# Mutating an antibody Fv against a helix-turn-helix protein

The target is a helix-turn-helix domain protein from Rhodobacterales: MFDTRLTQIELAARWRISHRTLEYWRSLGEGPRFIKIGRLVIYRMEDVVAFENRELSEIPADKAGD

The starting Fv, with heavy (HC) and light (LC) chains each numbered sequentially: VH: QVQLVQSGAEVKKPGSSVKVSCKASGGTSVLFSVSWVRQAPGQGLEWMGWIAVQDGKTNYAQKFQGRVIITADESSNTAYMELNSLKSEDTAVYYCAKRSRKLIRSSGRVILVDLDIWGQGTMVTVSS VL: DIVLTQTPLSLPVSLGDQASISCRSSQSVVDPDGDDLFHWYLQKPGQSPKLLIYKASNRASGVPDRFSGSGSGTDFTLKISRVEAEDLGVYFCSQLLGGARTTFGAGTKLELK

This is the structural model for those sequences.
Amino acid sequence: MFDTRLTQIELAARWRISHRTLEYWRSLGEGPRFIKIGRLVIYRMEDVVAFENRELSEIPADKAGD
Amino acid sequence: QVQLVQSGAEVKKPGSSVKVSCKASGGTSVLFSVSWVRQAPGQGLEWMGWIAVQDGKTNYAQKFQGRVIITADESSNTAYMELNSLKSEDTAVYYCAKRSRKLIRSSGRVILVDLDIWGQGTMVTVSS
Amino acid sequence: DIVLTQTPLSLPVSLGDQASISCRSSQSVVDPDGDDLFHWYLQKPGQSPKLLIYKASNRASGVPDRFSGSGSGTDFTLKISRVEAEDLGVYFCSQLLGGARTTFGAGTKLELK
């Protein structure tokens, strides 16, 4: 389904980070392509999925172990 | 397995300019942002500046403001650092570096890992 | 600007020793999610810097478990439980809170006595 769009808050929830962290990463030029409509930042699901497939590598745990 | 491959060593005269390239190759990763860091012989690491590749936004260290120009070409996956009005104290190895992202499987959380992929470095020697 | 102060600047060791390197930040480096945006790098002679520890305590891929990072906020420590020859080089701390700007400590040279 590639017609689905995510707001900044929805993408941050998907990635389990605060939306302020996502804003910060965007200011670093990091993350999927986005569309600005006025003050709103919108992500197309296809751009998010493409980014995830190309850029994310997985690790088991960051601190706590698993 | 992304690599950052930089252009070769250069010898320059005082007052001239140098332009170092940094190309991402291998794997499927593309440049989203690139940082430039230099290291004079026997010295520490000195951040010079950064570019967001998609929109061309830059930020430069105050020391280099007015002398450094960082650019990028998204279509060739290449960033460039140009340093003008070279002096002998600009003799250094110049590195490009990028960030990566990881998915933490245990929590489902995405994290940004700072400068974990570095180019091989480009030696720039400024001598009369 | 955030200033990172590393101590010591030179750390002579024998192989098998425990080594400890400190870095103090002039400001807290904690982000909105509570993560310390603080990292450790090793630069071996003739090589590019290599990330060892990210977000204060997480070992980068391929880094042996004899390396450990600790601390939070402003005070951070890197420990090597048993120094090996491949560990020799210069260690840098770094932070990334002030926008795109990464700053580095002055470095600690780990060298044989």
């Amino acid at each position: 389904m590639f017609d689905t769009r995510l707001t900044q808050i929805e993408l941050a929830a998907r990635w389990r980070i605060s939306h302020r962290t996502l804003e910060y990463w965007r200011s670093l030029g990091e993350g999927p392509r986005f569309i600005k409509i006025g003050r709103l930042v919108i992500y197309r699901m296809e751009d998010v999925v493409a980014f995830e497939n190309r850029e994310l590598s997985e690790i088991p745990a960051d601190k706590a172990g698993d | 397995q992304v690599q950052l491959v930089q252009s070769g060593a250069e010898v320059k005269k005082p007052g001239s300019s140098v332009k170092v390239s940094c190309k991402a190759s291998g794997g499927t990763s593309v440049l989203f942002s690139v940082s430039w860091v230099r290291q004079a012989p026997g010295q520490g690491l000195e951040w010079m500046g950064w570019i967001a590749v998609q929109d061309g936004k830059t930020n430069y260290a105050q020391k280099f403001q007015g002398r450094v120009i960082i650019t990028a070409d998204e279509s060739s996956n290449t960033a460039y650092m140009e340093l003008n009005s070279l002096k002998s104290e600009d003799t250094a190895v110049y590195y490009c570096a990028k960030r990566s992202r990881k998915l933490i499987r245990s929590s489902g959380r995405v994290i940004l890992v700072d400068l974990d992929i570095w180019g091989q470095g480009t030696m720039v020697t400024v001598s009369s | 600007d955030i200033v990172l102060t590393q101590t010591p600047l030179s750390l002579p060791v024998s192989l098998g020793d425990q080594a400890s390197i400190s870095c103090r930040s002039s400001q807290s480096v904690v982000d909105p999610d509570g993560d310390d945006l603080f990292h450790w790098y090793l630069q071996k002679p003739g090589q590019s810097p290599k990330l060892l520890i990210y977000k204060a305590s997480n070992r980068a891929s391929g880094v042996p478990d004899r390396f450990s990072g600790s601390g939070s906020g402003t005070d951070f420590t890197l420990k090597i439980s048993r120094v090996e020859a491949e560990d020799l080089g210069v260690y840098f701390c770094s932070q990334l809170l002030g926008g795109a700007r990464t700053t580095f400590g002055a470095g600690t040279k780990l060298e044989l006595k």

All structures and binding outcomes here are computed predictions, not experimental measurements.

## 1. HC p.Ser29Arg and HC p.Ile111Val

HC Ser29 hydrogen-bonds to target Glu55, while HC Ile111 only grazes target Trp25 and Asp62. How do arginine and valine compare?

The mutant scores below the reference, meaning the best design so far, here the starting Fv. HC Arg29 loses the hydrogen bond and sits near target Arg33, where the like charges may repel.

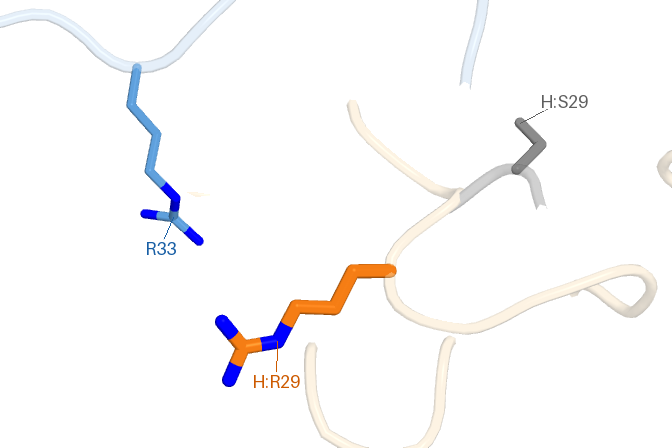
HC p.Ser29Arg near target Arg33, with the old binder laid onto the new pose, the old side chain gray, the new one orange and the target blue. These views use one predicted model apiece and draw its polar contacts as dashes; the description keeps to bonds found in a majority of the models.

## 2. HC p.Ser107Arg and LC p.Ser57Leu

The backbone of HC Ser107 hydrogen-bonds to target Arg16, and LC Ser57 has no steady target contact. What happens when both serines give way to larger residues?

The pair is predicted to destabilize the complex. HC Arg107 only brushes target Arg16, perhaps because of their shared positive charge, and LC Leu57 finds no partner.

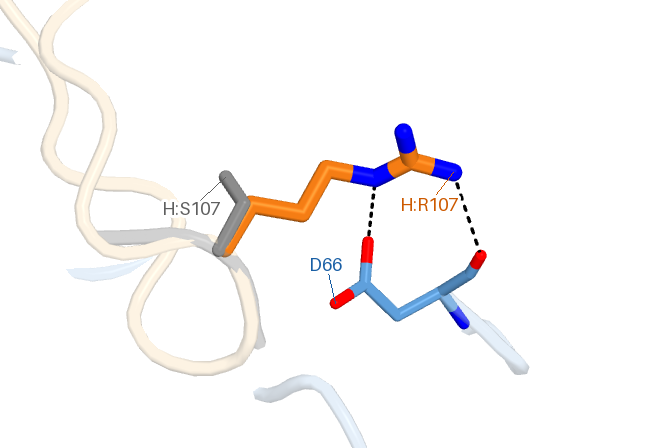
HC p.Ser107Arg, shown with target Asp66.

## 3. HC p.Ile104Arg and HC p.Arg105Phe

HC Ile104 rests against target Ile59, Ala61 and Asp62. HC Arg105 forms a salt bridge with target Glu58 and a backbone hydrogen bond with target Ile59. What does shifting the charge along CDR-H3 do?

This mutant scores below the reference. HC Arg104 forms a salt bridge with target Asp66, and HC Phe105 lies against target Pro60. These contacts apparently do not repay the loss of the old ones.

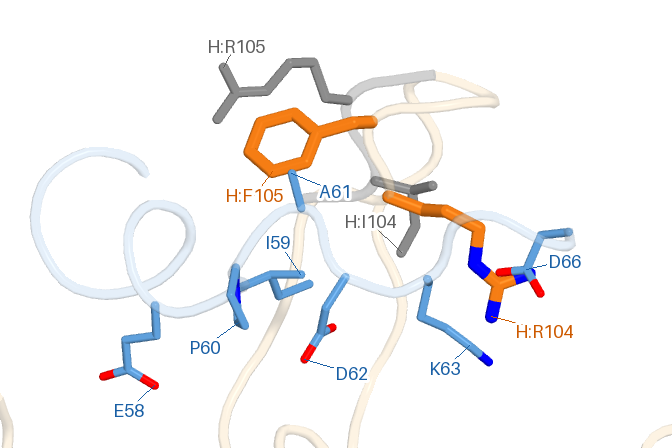
HC p.Ile104Arg and HC p.Arg105Phe beside target Glu58 to Lys63 and Asp66.

## 4. HC p.Val110Thr and LC p.Leu97Ile

HC Val110 nestles against target Trp15, Trp25 and Leu56, and pairs its backbone with that of Trp15. LC Leu97 skims target Tyr24. Do replacements of similar size matter?

Together they are predicted to destabilize the complex. HC Thr110 keeps the backbone bond and both tryptophans but loses target Leu56, while LC Ile97 remains marginal. A hydroxyl probably suits this hydrophobic patch less than a methyl does.

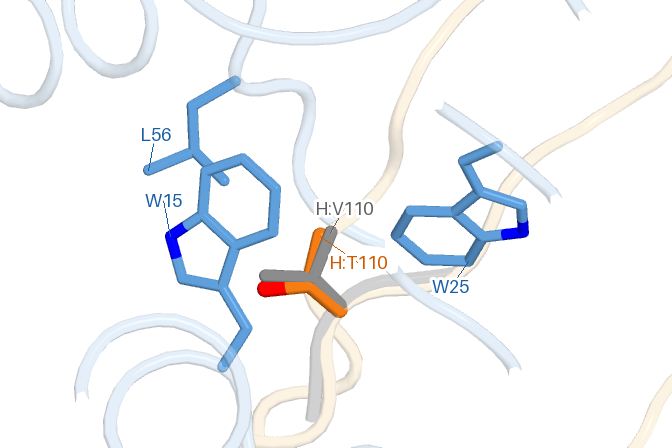
HC p.Val110Thr among target Trp15, Trp25 and Leu56.

## 5. HC p.Val110Gly and LC p.Gly99Val

What if HC Val110 loses its side chain altogether, while LC Gly99, in light contact with target Tyr24 and Leu28, gains one?

The result scores far below the reference. HC Gly110 retains only the backbone bond to target Trp15, and LC Val99 hardly reaches target Leu28. Lost hydrophobic packing and a more flexible loop are the likely costs.

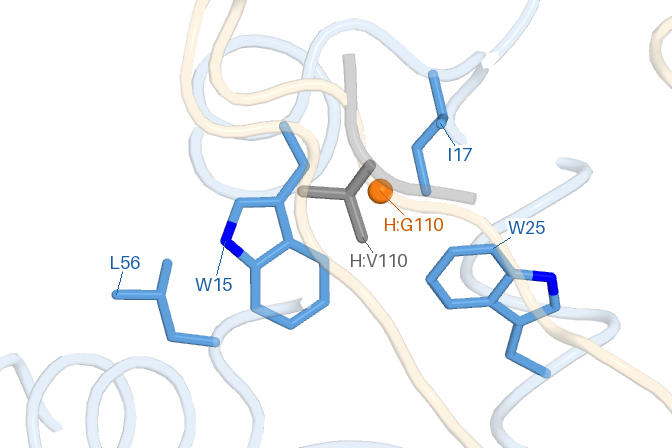
HC p.Val110Gly with target Trp15, Ile17, Trp25 and Leu56.

## 6. HC p.Ser29Asp and HC p.Leu112Asn

HC Ser29 bonds to target Glu55, and HC Leu112 lies against target Trp25 and Glu30. How do an acid and an amide fare in their places?

A large destabilization is predicted. HC Asp29 makes no lasting contact, possibly repelled by target Glu55. HC Asn112 keeps target Trp25 but loses Glu30, and hydrogen bonds from HC Trp50 and HC Arg101 to the target backbone disappear. Either mutation could be responsible.

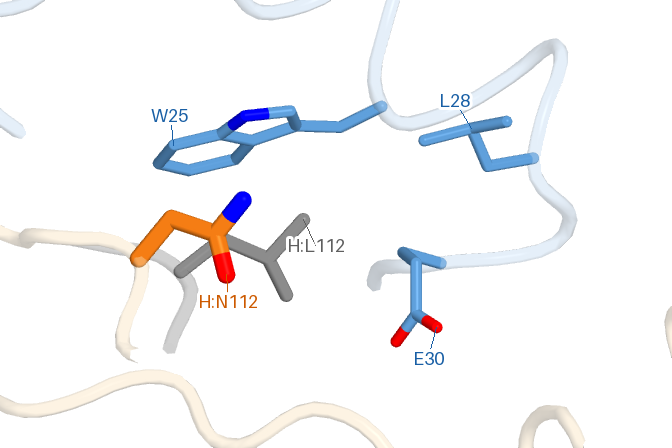
HC p.Leu112Asn near target Trp25, Leu28 and Glu30.

## 7. HC p.Phe32Gln and LC p.Asp31Glu

HC Phe32 sits against target Phe51 and Glu55, while LC Asp31 just reaches target Thr21. What comes of trading the ring for an amide and lengthening the acid?

This mutant scores far above the reference and replaces it. HC Gln32 contacts target Glu30 and Phe51 and hydrogen-bonds to the backbone of target Gly31. LC Glu31 lies along target Thr21, Tyr24 and Trp25, hydrogen-bonding to the last. Both may contribute, apparently outweighing a lost salt bridge between HC Arg101 and target Glu30.

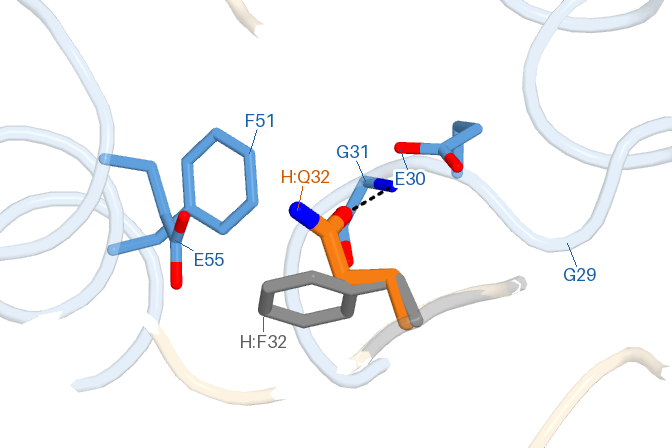
HC p.Phe32Gln with target Glu30, Gly31, Phe51 and Glu55.

## 8. HC p.Val34Ala and LC p.Glu31Asp

HC Val34 has no steady target contact, whereas LC Glu31 now meets target Thr21, Tyr24 and Trp25. What follows when both are shortened?

The mutant scores below the new reference. LC Asp31 holds only target Tyr24, suggesting that glutamate's extra methylene supplies the reach to target Trp25. HC Ala34 stays off the target, though it could act indirectly.

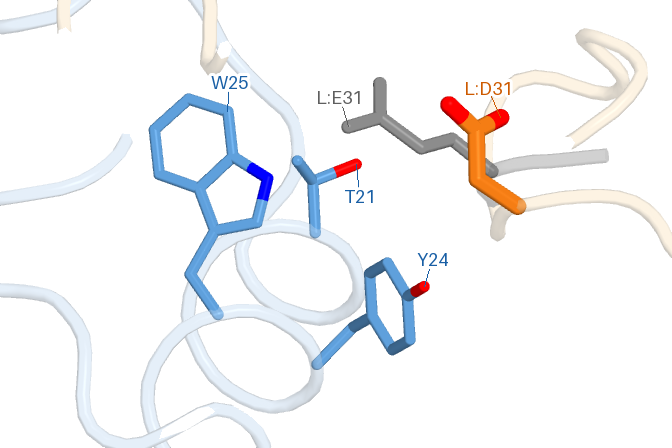
LC p.Glu31Asp beside target Thr21, Tyr24 and Trp25.

## 9. HC p.Val30Asp and LC p.Pro32Ser

HC Val30 leans on target Arg54, and its backbone bonds to target Glu55. LC Pro32 fits against target Arg20, Thr21 and Tyr24. What do polar replacements bring?

They are predicted to destabilize the complex greatly. HC Asp30 gains a salt bridge to target Arg54 but lies near the like charge of target Glu55. LC Ser32 hydrogen-bonds to target Ser18 and Thr21, while LC Glu31 loses its bond to target Trp25. Repulsion and a disturbed CDR-L1 plausibly outweigh the new bonds.

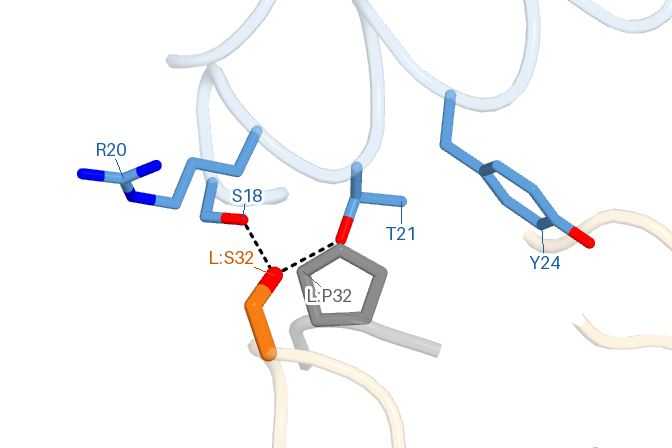
LC p.Pro32Ser with target Ser18, Arg20, Thr21 and Tyr24.

## 10. HC p.Ser33Tyr and LC p.Tyr54Leu

HC Ser33 hydrogen-bonds to target Glu30 and the backbone of target Leu28. Framework residue LC Tyr54 grazes target Ile59 and Asp62. What is the effect of adding one tyrosine and removing another?

The design scores far below the reference. Its pose is too uncertain for new contacts to be described. Tyrosine may be too bulky for the serine's site, but that is conjecture.

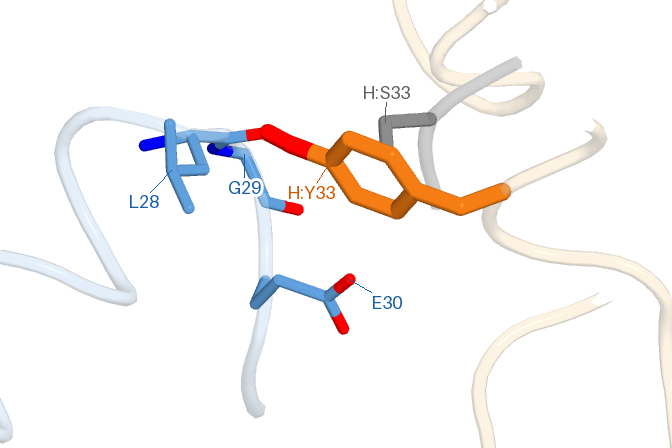
HC p.Ser33Tyr, shown with target Leu28, Gly29 and Glu30.

## 11. HC p.Leu103Tyr and LC p.Glu31Arg

HC Leu103 pairs its backbone with target Ser57 and Ile59 and touches target Glu58. LC Glu31 contacts target Thr21, Tyr24 and Trp25. How do larger side chains behave here?

The complex is predicted to be less stable. HC Tyr103 loses the backbone pairing and merely brushes target Leu56 and Ile59, while LC Arg31 retains only target Tyr24. Missing hydrogen bonds at either site could explain the drop.

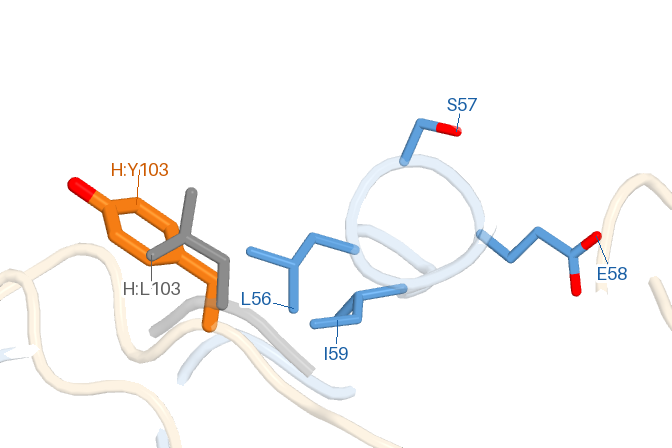
HC p.Leu103Tyr alongside target Leu56 to Ile59.

## 12. HC p.Gly108Tyr and LC p.Pro32Gly

HC Gly108 skirts target Arg14, Trp15 and Arg16, and LC Pro32 rests on target Arg20, Thr21 and Tyr24. What if the first gains a ring and the second loses one?

This pair scores below the reference. HC Tyr108 settles against target Arg16, but LC Gly32 has no steady contact. As in mutant 9, proline's packing and rigidity are probably missed.

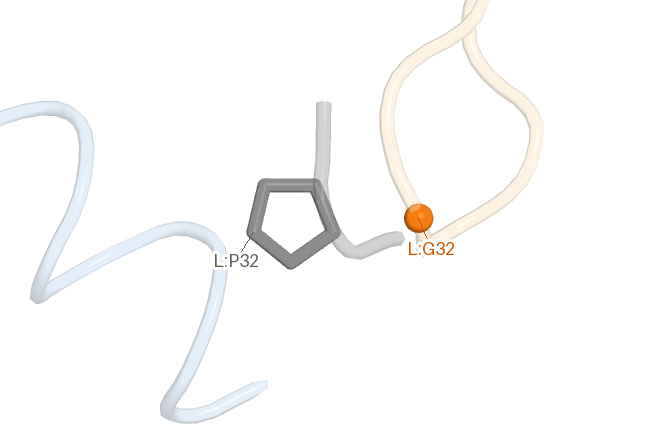
LC p.Pro32Gly, with the old binder laid onto the new pose and no target residue near enough to draw.

## 13. HC p.Arg101Tyr and HC p.Asp116Glu

HC Arg101 lies among target Trp25, Glu30, Phe51 and Leu56, bonding to the backbones of target Glu30 and Ser57. HC Asp116 has no steady target contact. How do a ring and a longer acid compare?

They are predicted to stabilize the complex, and the mutant becomes the reference. HC Tyr101 contacts target Glu30, Phe51, Glu55 and Leu56, keeps the Ser57 bond, and hydrogen-bonds to the target's Glu30 side chain and Gly31 backbone. HC Gln32 gives up its own bond to that glycine. A polar ring seems to suit this partly hydrophobic site, although HC Glu116, still off the target, may contribute indirectly.

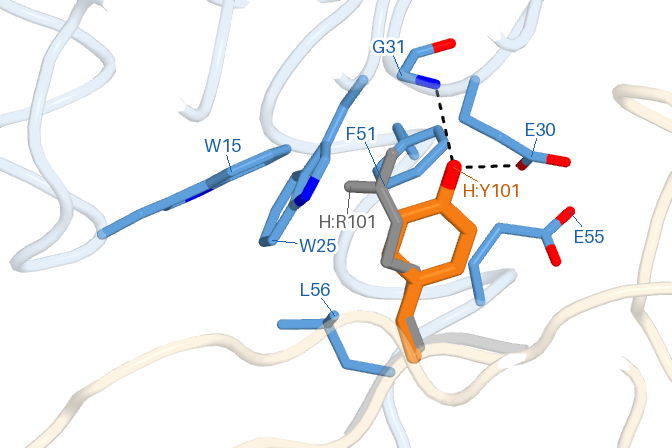
HC p.Arg101Tyr among target Trp25, Glu30, Gly31, Phe51, Glu55 and Leu56.

## 14. HC p.Val30Met and LC p.Arg59His

HC Val30 contacts target Arg54 and Glu55, while LC Arg59 scarcely meets target Lys63. What difference do methionine and histidine make?

The mutant scores about level with the reference, which stays. HC Met30 reproduces valine's contacts, and LC His59 remains peripheral. HC position 30 appears to tolerate a longer nonpolar side chain.

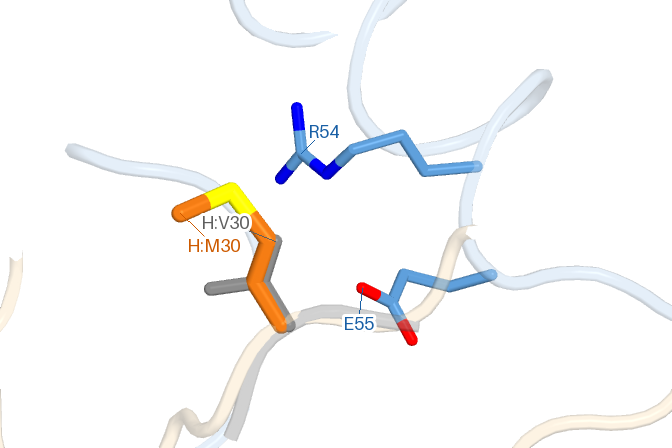
HC p.Val30Met beside target Arg54 and Glu55.

## 15. HC p.Tyr101His and HC p.Gly108Lys

HC Tyr101 bonds to target Glu30, Gly31 and Ser57, and HC Gly108 lightly touches target Arg14 to Arg16. What happens with a smaller ring and an added lysine?

Predicted stability is essentially unchanged, and neither mutation is kept. HC His101 meets target Trp25, Phe51 and Leu56 and still bonds to target Glu30, while HC Lys108 lies against target Arg16. Histidine may preserve what matters in tyrosine, a ring that can hydrogen-bond.

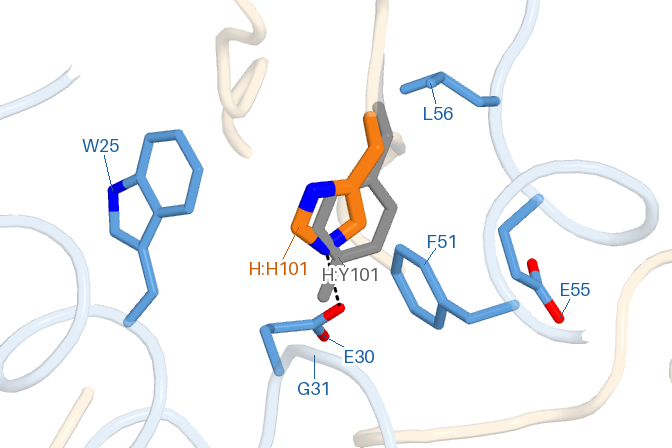
HC p.Tyr101His with target Trp25, Glu30, Gly31, Phe51, Glu55 and Leu56.

## 16. LC p.Arg59Ile and LC p.Ala100Val

LC Arg59 grazes target Lys63, as LC Ala100 does target Leu28. What do branched hydrophobic residues change?

The mutant scores about the same as the reference and is not carried forward. LC Ile59 now sits against target Lys63, and LC Val100 against target Leu28. The contacts do not explain why this added packing brings no gain.

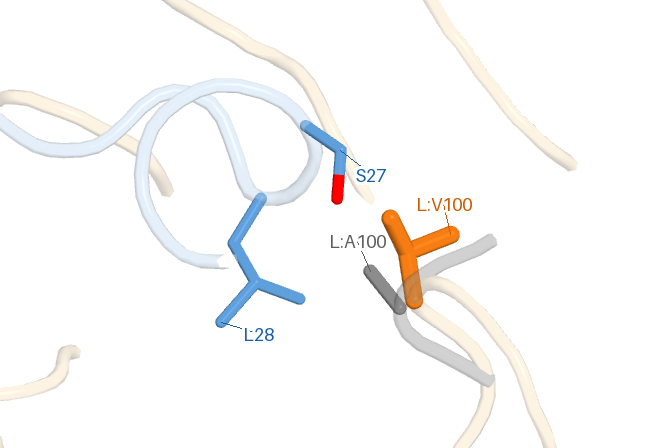
LC p.Ala100Val near target Ser27 and Leu28.

## What this target wants from a binder

Mutant 13 is the best design overall and scores far above the start. It carries HC p.Phe32Gln, HC p.Arg101Tyr, HC p.Asp116Glu and LC p.Asp31Glu, and its interface is predicted with confidence.

Its sequence: VH: QVQLVQSGAEVKKPGSSVKVSCKASGGTSVLQSVSWVRQAPGQGLEWMGWIAVQDGKTNYAQKFQGRVIITADESSNTAYMELNSLKSEDTAVYYCAKRSYKLIRSSGRVILVDLEIWGQGTMVTVSS VL: DIVLTQTPLSLPVSLGDQASISCRSSQSVVEPDGDDLFHWYLQKPGQSPKLLIYKASNRASGVPDRFSGSGSGTDFTLKISRVEAEDLGVYFCSQLLGGARTTFGAGTKLELK

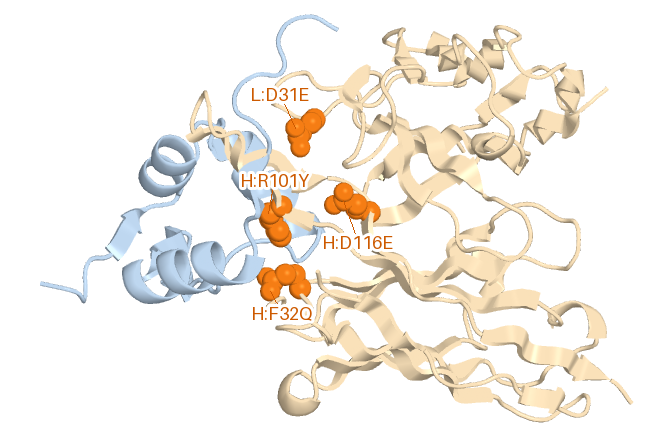
The whole final complex, with the target pale blue, the binder pale orange and side chains that differ from the start as orange spheres.

Because the mutations come in pairs, preferences at single positions are inferences. Around target Glu30, Gly31 and Phe51, the predictions favor side chains that can hydrogen-bond: glutamine at HC 32, a small serine at HC 33, and tyrosine or histidine at HC 101. Around target Trp15, Trp25 and Leu56, they favor hydrophobic HC Val110 and HC Leu112. Along target Arg20 to Trp25, they favor the reach of LC Glu31 beside a rigid LC Pro32.

The predictions also favor keeping the backbone pairing of HC Leu103, the packing of HC Ile104 and the salt bridge of HC Arg105 along target Ser57 to Ile59, with serine at HC 29 and a nonpolar residue at HC 30. They disfavor placing like charges near target Arg16, Arg33 or Glu55, and replacing well-packed valine, leucine or proline with glycine or a small polar residue, even where new hydrogen bonds form.